# Substitutions in a minibinder against a minor curlin subunit

The starting design was a 64-residue minibinder against the minor curlin subunit from Castellaniella. Every structure and change in binding described here was predicted by computer, not measured.

Target sequence: MMNATFLFRTRPPVGRACLRLGLAALLGAIPLAGHGASPDLSMPGELPPQELTHLGVQAHIAQRGAMNTGEITQKGADSAASILQDGLHNRADTSQSGVGNTAVIQQAGVNNEAQIIQAGMGIWGEIHQTGLSNRGRLEQYASNSYANLNQVGSFNQLSVTLTTPGPLAPITQIGSGLKLSVYR

Starting binder: MKNKVKIEVVEEGDETYLVYTIIDEDGDESTIEIAIYDEDDLDEYYEGLERQAKDPGEITLRLK

Here is the predicted structure of the unmutated complex.
């Protein structure tokens, strides 16, 4: 349930739906899970599929299960964010500023937490988590950076901060209780 | 009683992986896999992990 902040999207009626999609985005903690019935994709009424704003930003949140929280904040133009959560008590947050950035968070399991922060142009970042209580954080402050982070298992922590452009080698943590920090 | 650490370079098809494995006293393994696309990066990542293997509880890599 979650809150894709509409920030940059759509218009009424969709506007309200978008804020609330926030609902998807922001609906919250009590997603009346049966509310929109099954696949959450139906939630927002319309997808302003997302009818691109004239600035071209796109945000999509899909949630299955209960008590998942997702939030997308976008400033600027031509950025895209996607949050997919399946399970219980997962939390995801993306914040993008600038142009042409892409952020993807996918979580499966329980109590996983992921955050992507991007500032610049042409940035691509992904966090994928499967399991229990994994925490992932990706901060990208340089244009044209790329990162792909994967966590599988329990209680793993992964924090990546990129201040120079170019791709970071994809990283996968598998196990229990691993803690990795990367700075570039 | 110490955890053991392995650092391996693994090739699968066209892809090269740097695999850092921590094995605890019970034999349980936890791994970090880094997919290497540019072989110039391999040495940098390997040396960073090797330095950390002396104290593998919490790993920090500072890359150029």
């Amino acid at each position: 349930m979650m809150n894709a902040t509409f920030l940059f999207r759509t218009r009424p009626p969709v506007g309200r739906a978008c804020l609330r999609l926030g609902l998807a985005a922001l609906l919250g903690a009590i997603p009346l899970a049966g509310h929109g019935a099954s696949p959450d994709l139906s939630m927002p009424g319309e997808l302003p599929p997302q009818e691109l704003t004239h600035l071209g930003v796109q945000a999509h949140i899909a949630q299955r299960g209960a008590m998942n929280t997702g939030e997308i904040t976008q400033k600027g133009a031509d950025s895209a964010a996607s949050i997919l959560q399946d399970g219980l008590h997962n939390r995801a947050d993306t914040s993008q500023s600038g142009v042409g950035n892409t952020a993807v968070i996918q979580q499966a399991g329980v109590n996983n937490e992921a955050q992507i922060i991007q500032a610049g142009m042409g940035i691509w970042g992904e966090i994928h988590q499967t399991g229990l209580s994994n925490r992932g954080r990706l901060e990208q402050y340089a244009s044209n950076s790329y990162a792909n982070l994967n966590q599988v298992g329990s209680f793993n922590q992964l924090s990546v901060t990129l201040t120079t452009p170019g791709p970071l080698a994809p990283i996968t943590q598998i196990g229990s209780g691993l803690k990795l920090s990367v700075y570039r | 009683m110490k955890n053991k650490v392995k650092i391996e370079v693994v090739e699968e098809g066209d892809e090269t992986y740097l695999v850092y494995t921590i094995i605890d006293e019970d034999g349980d393994e936890s791994t970090i896999e880094i997919a290497i696309y540019d072989e110039d990066d391999l040495d940098e990542y390997y040396e960073g992990l090797e330095r950390q293997a002396k104290d593998p509880g919490e790993i920090t890599l500072r890359l150029k």

The binder held the target mainly through two strands. Its third strand and the following loop formed backbone hydrogen bonds with target P170, T172 and I174, while its fourth strand paired with target K179, S181 and Y183. Binder I32, I59 and L61 gathered around target L180, and binder E58 formed a salt bridge with target K179.

## Trial 1: I to F at position 32, R to S at position 62

Binder I32 rested against target L180, and binder R62 lay along target Y183. Predicted affinity was lower, and the variant could not be placed reliably on the target. The ring may have crowded L180, or the short serine may have left Y183 uncovered.

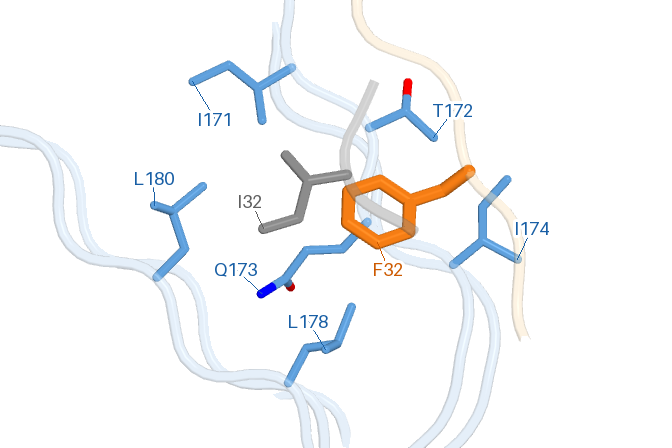
I to F at position 32, overlaid on the earlier pose near target I174, L178 and L180, with the old side chain gray, the new one orange and target residues blue. Dashes in these pictures mark polar contacts in a single prediction; the discussion ignores those that don't recur across predictions.

## Trial 2: S to T at position 30, T to S at position 60

Binder S30 touched target L178 and hydrogen-bonded to the backbone of target S176, while binder T60 contacted target Y183. This pair lowered predicted affinity and left the binding arrangement uncertain. Each substitution only added or removed a methyl group, and which mattered was unclear.

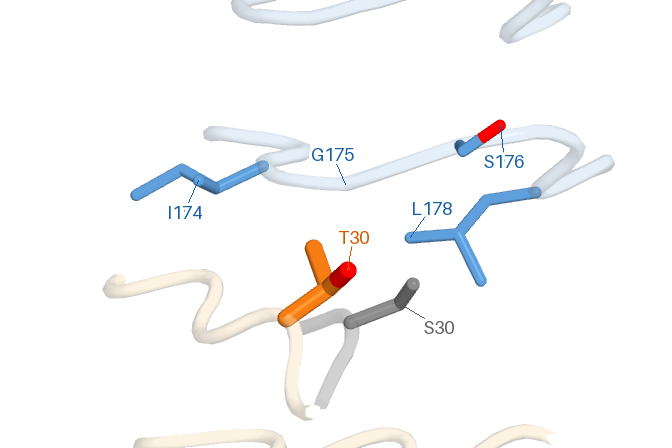
S to T at position 30, overlaid on the earlier pose near target G175, S176 and L178.

## Trial 3: T to F at position 31, E to I at position 33

In the binder's third strand, T31 and E33 made only backbone hydrogen bonds, to target I174 and T172 respectively. Predicted affinity was much higher, and both substitutions were carried forward.

The backbone bonds survived. F31 now met target L23, L26 and I174, and I33 met target L27 and I30. As the binder repositioned, its Y17 also reached L27, though its S30 lost the bond to S176. Target L23, L26 and L27 lay in a helix, and covering that greasy surface with nonpolar side chains probably explained the pair's gain.

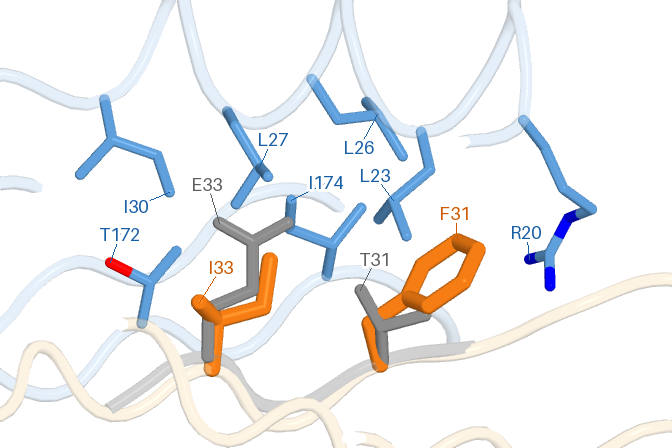
T to F at position 31 and E to I at position 33, with the old binder overlaid on the new pose near target L23, L26, L27, I30 and I174.

## Trial 4: G to F at position 57

Binder G57, in the loop before the fourth strand, made a backbone hydrogen bond with target K179. The substitution raised predicted affinity and joined the best design so far. With a shift in the binder's placement, F57 kept that bond and settled against target L178. The ring likely buried a leucine surface that glycine could not cover.

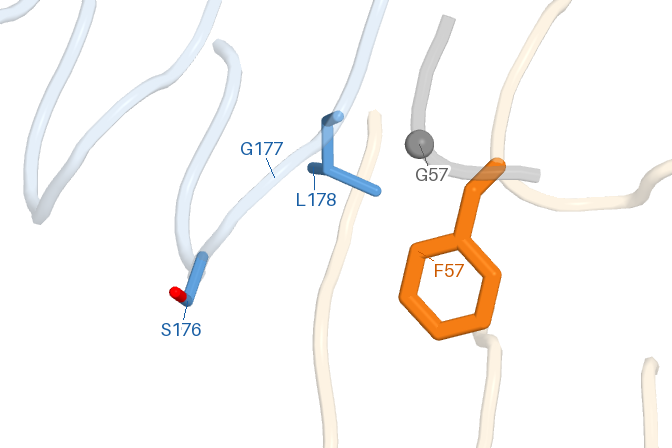
G to F at position 57, beside target S176, G177 and L178.

## Trial 5: L to W at position 49, E to W at position 50

In the binder's helix, L49 had no consistent target contact, and E50 only grazed target residues F8 to R11. The variant had much lower predicted affinity. W50 reached target F6, while W49 found no lasting partner. The contacts did not explain the drop, though two bulky rings may have disturbed the helix's fit within the binder.

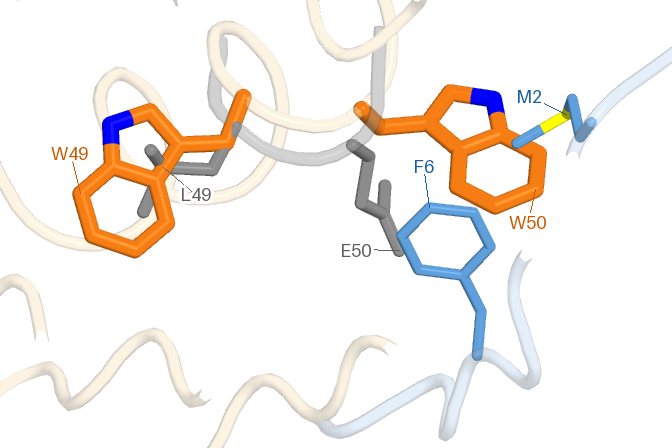
L to W at position 49 and E to W at position 50, with the old binder overlaid on the new pose near target M2 and F6.

## Trial 6: L to F at position 61

Binder L61 nestled against target L180 and V182, and its backbone paired with target S181 and Y183. Predicted affinity fell. F61 retained all these contacts, but the binder moved: its Y17, I34 and Y37 reached target L23, I171 and P167 respectively, while its Y45 left target A169. Despite the added contacts, the rigid ring probably fitted this site less well than leucine.

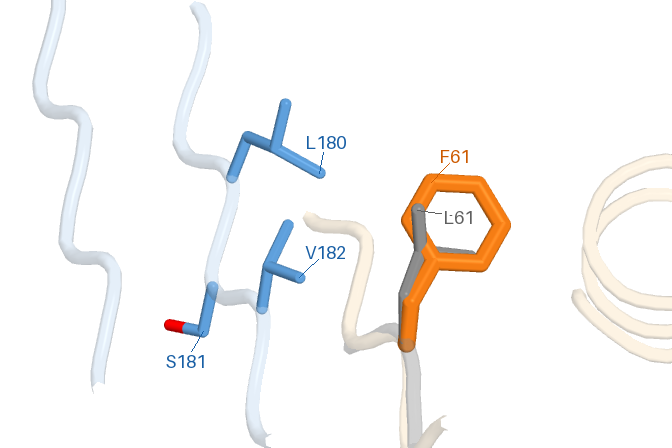
L to F at position 61, beside target L180, S181 and V182.

## Trial 7: E to L at position 58

Binder E58 lay against target K179 and formed a salt bridge with it. With leucine there, predicted affinity was lower. The binder shifted, and L58 still touched the lysine but could not complement its positive charge, a plausible reason for the loss.

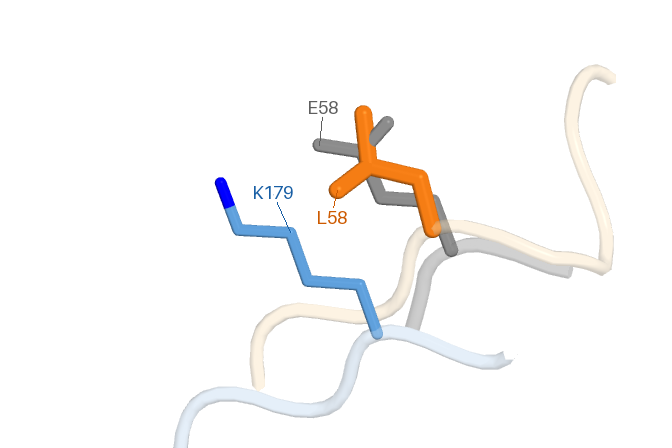
E to L at position 58, beside target K179.

## Trial 8: F to D at position 57, R to A at position 62

Binder F57 covered target L178, and binder R62 contacted target Y183. The result was lower predicted affinity. D57 kept only the backbone bond to target K179, A62 scarcely reached Y183, and binder E58 lost its salt bridge. Both shorter side chains gave up packing, so either could have contributed.

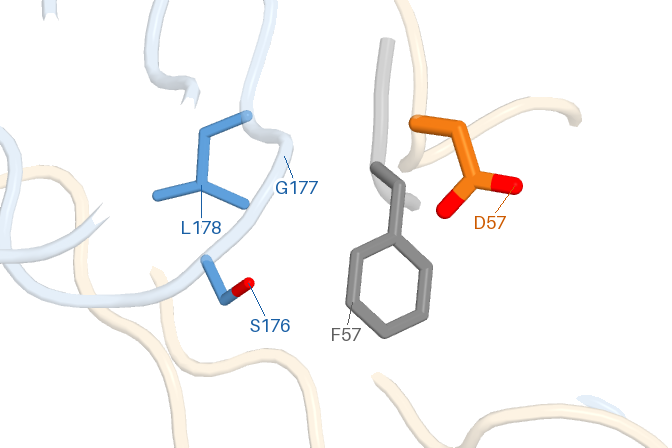
F to D at position 57, beside target S176, G177 and L178.

## Trial 9: K to F at position 4, E to D at position 58

Binder K4, in the first strand, brushed target T5, while binder E58 held its salt bridge to target K179. Predicted affinity was essentially unchanged, and the pair was not kept. In an altered placement, F4 made no regular target contact, and D58 touched K179 without the bridge. Compared with the leucine result, this suggested that a nearby negative charge might suffice.

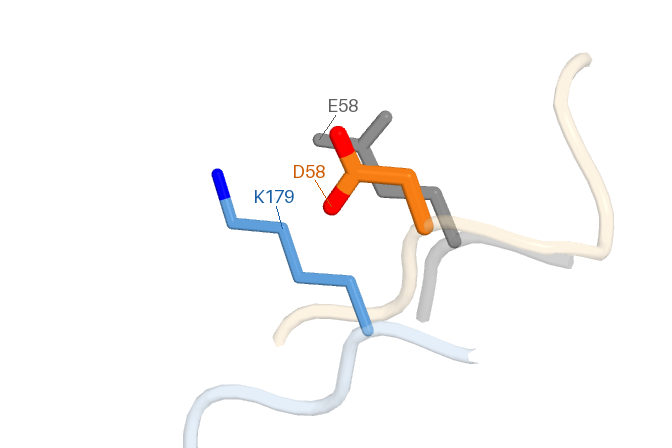
E to D at position 58, beside target K179.

## Trial 10: I to Q at position 33, I to N at position 59

Binder I33 sat against target L27 and binder I59 against target L180, and both took part in strand pairing. Predicted affinity was far lower, with no dependable model of the complex. Polar amides are costly to bury against leucines, which likely hurt at one or both positions.

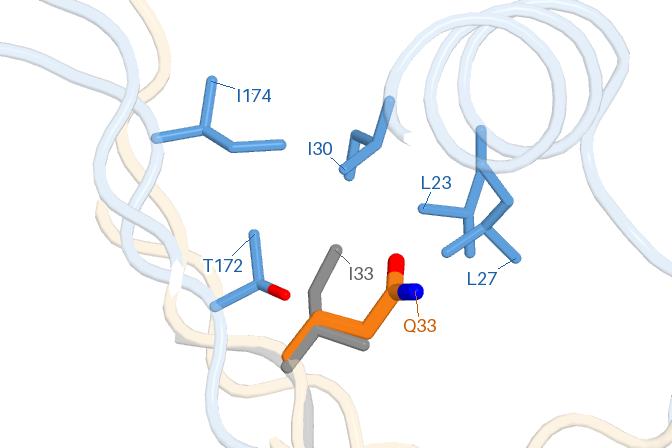
I to Q at position 33, overlaid on the earlier pose near target L23, L27, I30 and T172.

## Trial 11: D to Y at position 43, E to D at position 58

Binder D43, in the helix, and binder E58 formed salt bridges with target R11 and K179 respectively. Predicted affinity stayed about level, so the best design so far remained. The binder moved, Y43 had no stable partner, and D58 again touched K179 without bridging. Neither salt bridge appeared essential.

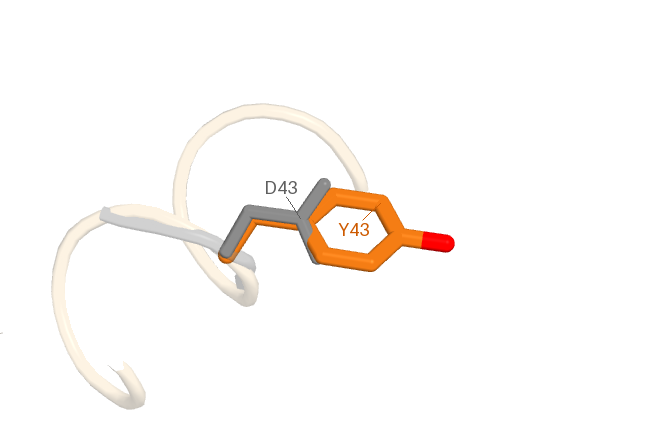
D to Y at position 43, with the old binder overlaid on the new pose and no target residue close enough to draw.

## Trial 12: I to V at position 7, F to L at position 31

Binder I7, in the first strand, had no persistent target contact, whereas binder F31 now spanned target L26 and I174. Together, the substitutions gave lower predicted affinity. V7 also stayed off the target. As the binder shifted, L31 kept its packing and backbone bond with I174 but lost L26. Leucine's shorter reach may have mattered, although an effect of V7 could not be excluded.

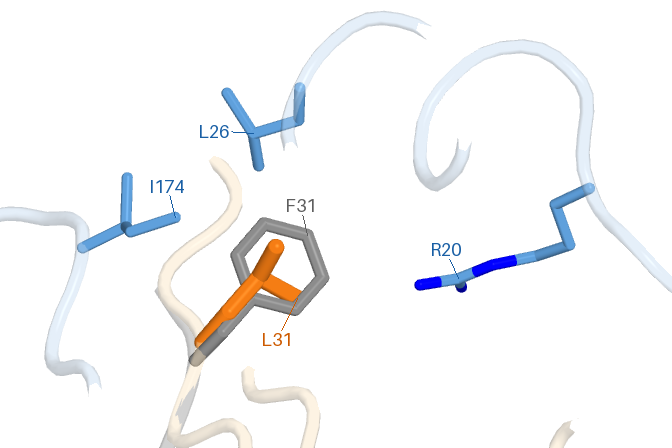
F to L at position 31, near target R20, L26 and I174.

## Trial 13: F to E at position 31, E to D at position 58

Binder F31 lay between target L26 and I174, and binder E58 paired with target K179. Predicted affinity was lower for this variant. In the resulting arrangement, E31 retained only its backbone bond to I174, and D58 touched K179 without a salt bridge. A carboxylate would suit the nonpolar site at position 31 poorly, though it was not tested alone.

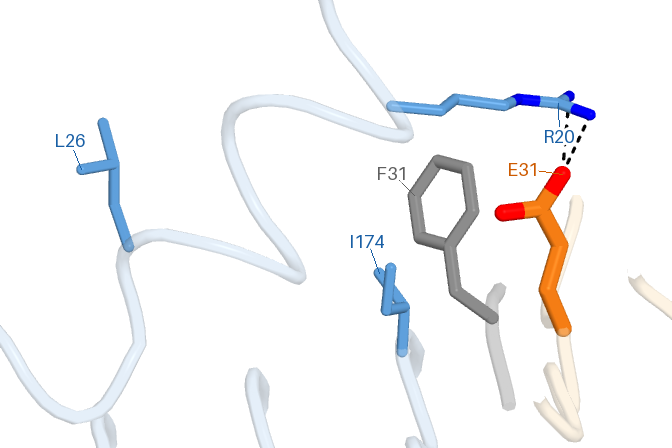
F to E at position 31, near target R20, L26 and I174.

## Trial 14: F to I at position 31

Here the ring contacting target L26 and I174 was replaced on its own. Predicted affinity dropped sharply. The binder's position changed, and I31 kept the backbone bond but lost side-chain contact with both residues. Being hydrophobic was apparently not enough, and phenylalanine's reach and flat face probably mattered. The contacts did not explain why this loss exceeded the one in the glutamate variant.

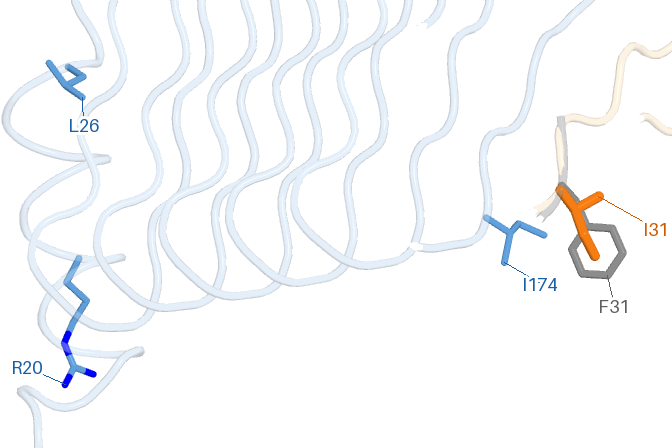
F to I at position 31, near target R20, L26 and I174.

## Trial 15: N to H at position 3, D to V at position 43

Binder N3, in a loop, made a backbone hydrogen bond with target T5, and binder D43 had its salt bridge with target R11. Lower predicted affinity followed. H3 had no reliable contact, V43 only skimmed target N3, and the repositioned binder bridged to R11 through its E11 instead. The cause remained unclear, since the D43 bridge had been lost without penalty in trial 11.

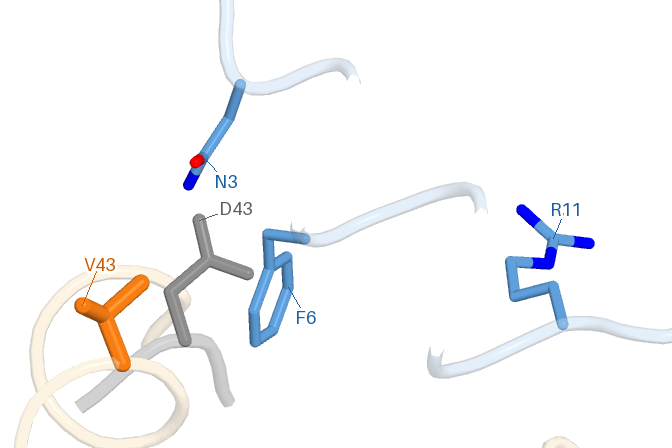
D to V at position 43, near target N3, F6 and R11.

## Trial 16: S to H at position 30, I to P at position 36

Binder S30 by now touched only target L178, and binder I36, in the loop after the third strand, had no sustained target contact. Predicted affinity was higher, and both substitutions were kept.

H30 lay against target G175, S176 and L178 and restored the hydrogen bond to the S176 backbone, while P36 lightly touched target A169. With the binder reseated, its E12 reached target A24, and its Y37 gained contact with target P167 and a hydrogen bond to the backbone of target L168. Histidine may have suited the target's turn by combining a ring with hydrogen bonding, and proline may have stiffened the loop bearing Y37. Their contributions were not separated.

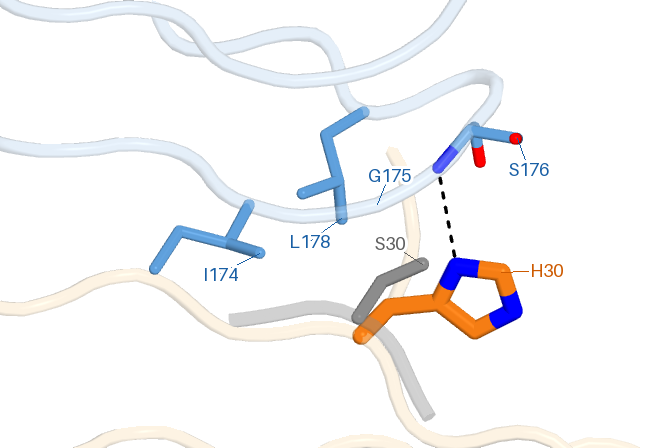
S to H at position 30, beside target I174, G175, S176 and L178.

## The final design

The design from trial 16 was the best overall, carrying S to H at position 30, T to F at 31, E to I at 33, I to P at 36 and G to F at 57. Its predicted affinity was much higher than the starting design's, and its interface was modelled with confidence.

Final binder: MKNKVKIEVVEEGDETYLVYTIIDEDGDEHFIIIAPYDEDDLDEYYEGLERQAKDPFEITLRLK

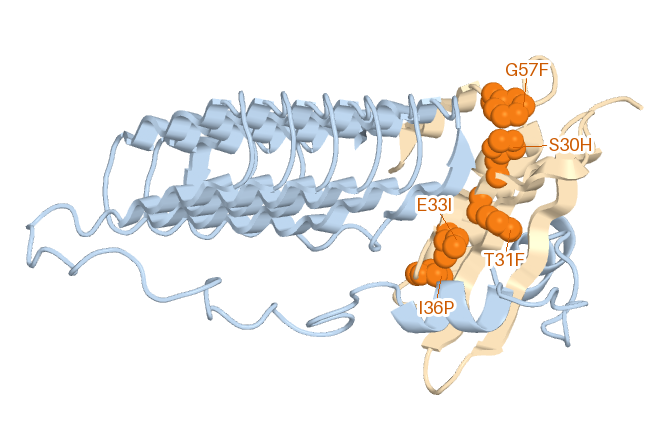
The whole final complex, with the target pale blue, the binder pale orange and side chains that differ from the start as orange spheres.

## What this target wants from a binder

The predictions favored two binder strands paired with the target's backbone, along P170 to I174 and K179 to Y183, with well-fitted nonpolar side chains around them. The clearest preferences were phenylalanine at binder position 31, spanning target L26 and I174, and at 57, covering target L178. Leucine was preferred over phenylalanine at 61, against target L180 and V182, and an acidic residue over leucine at 58, beside target K179.

With evidence only from paired substitutions, the predictions also favored isoleucine at binder position 33 against target L27 and I30, isoleucines at 32 and 59 against target L180, T60 and R62 along target Y183, and histidine at 30 together with proline at 36. They argued against smaller side chains at 31, polar ones at the leucine-facing positions 33, 57 and 59, and a pair of tryptophans at 49 and 50.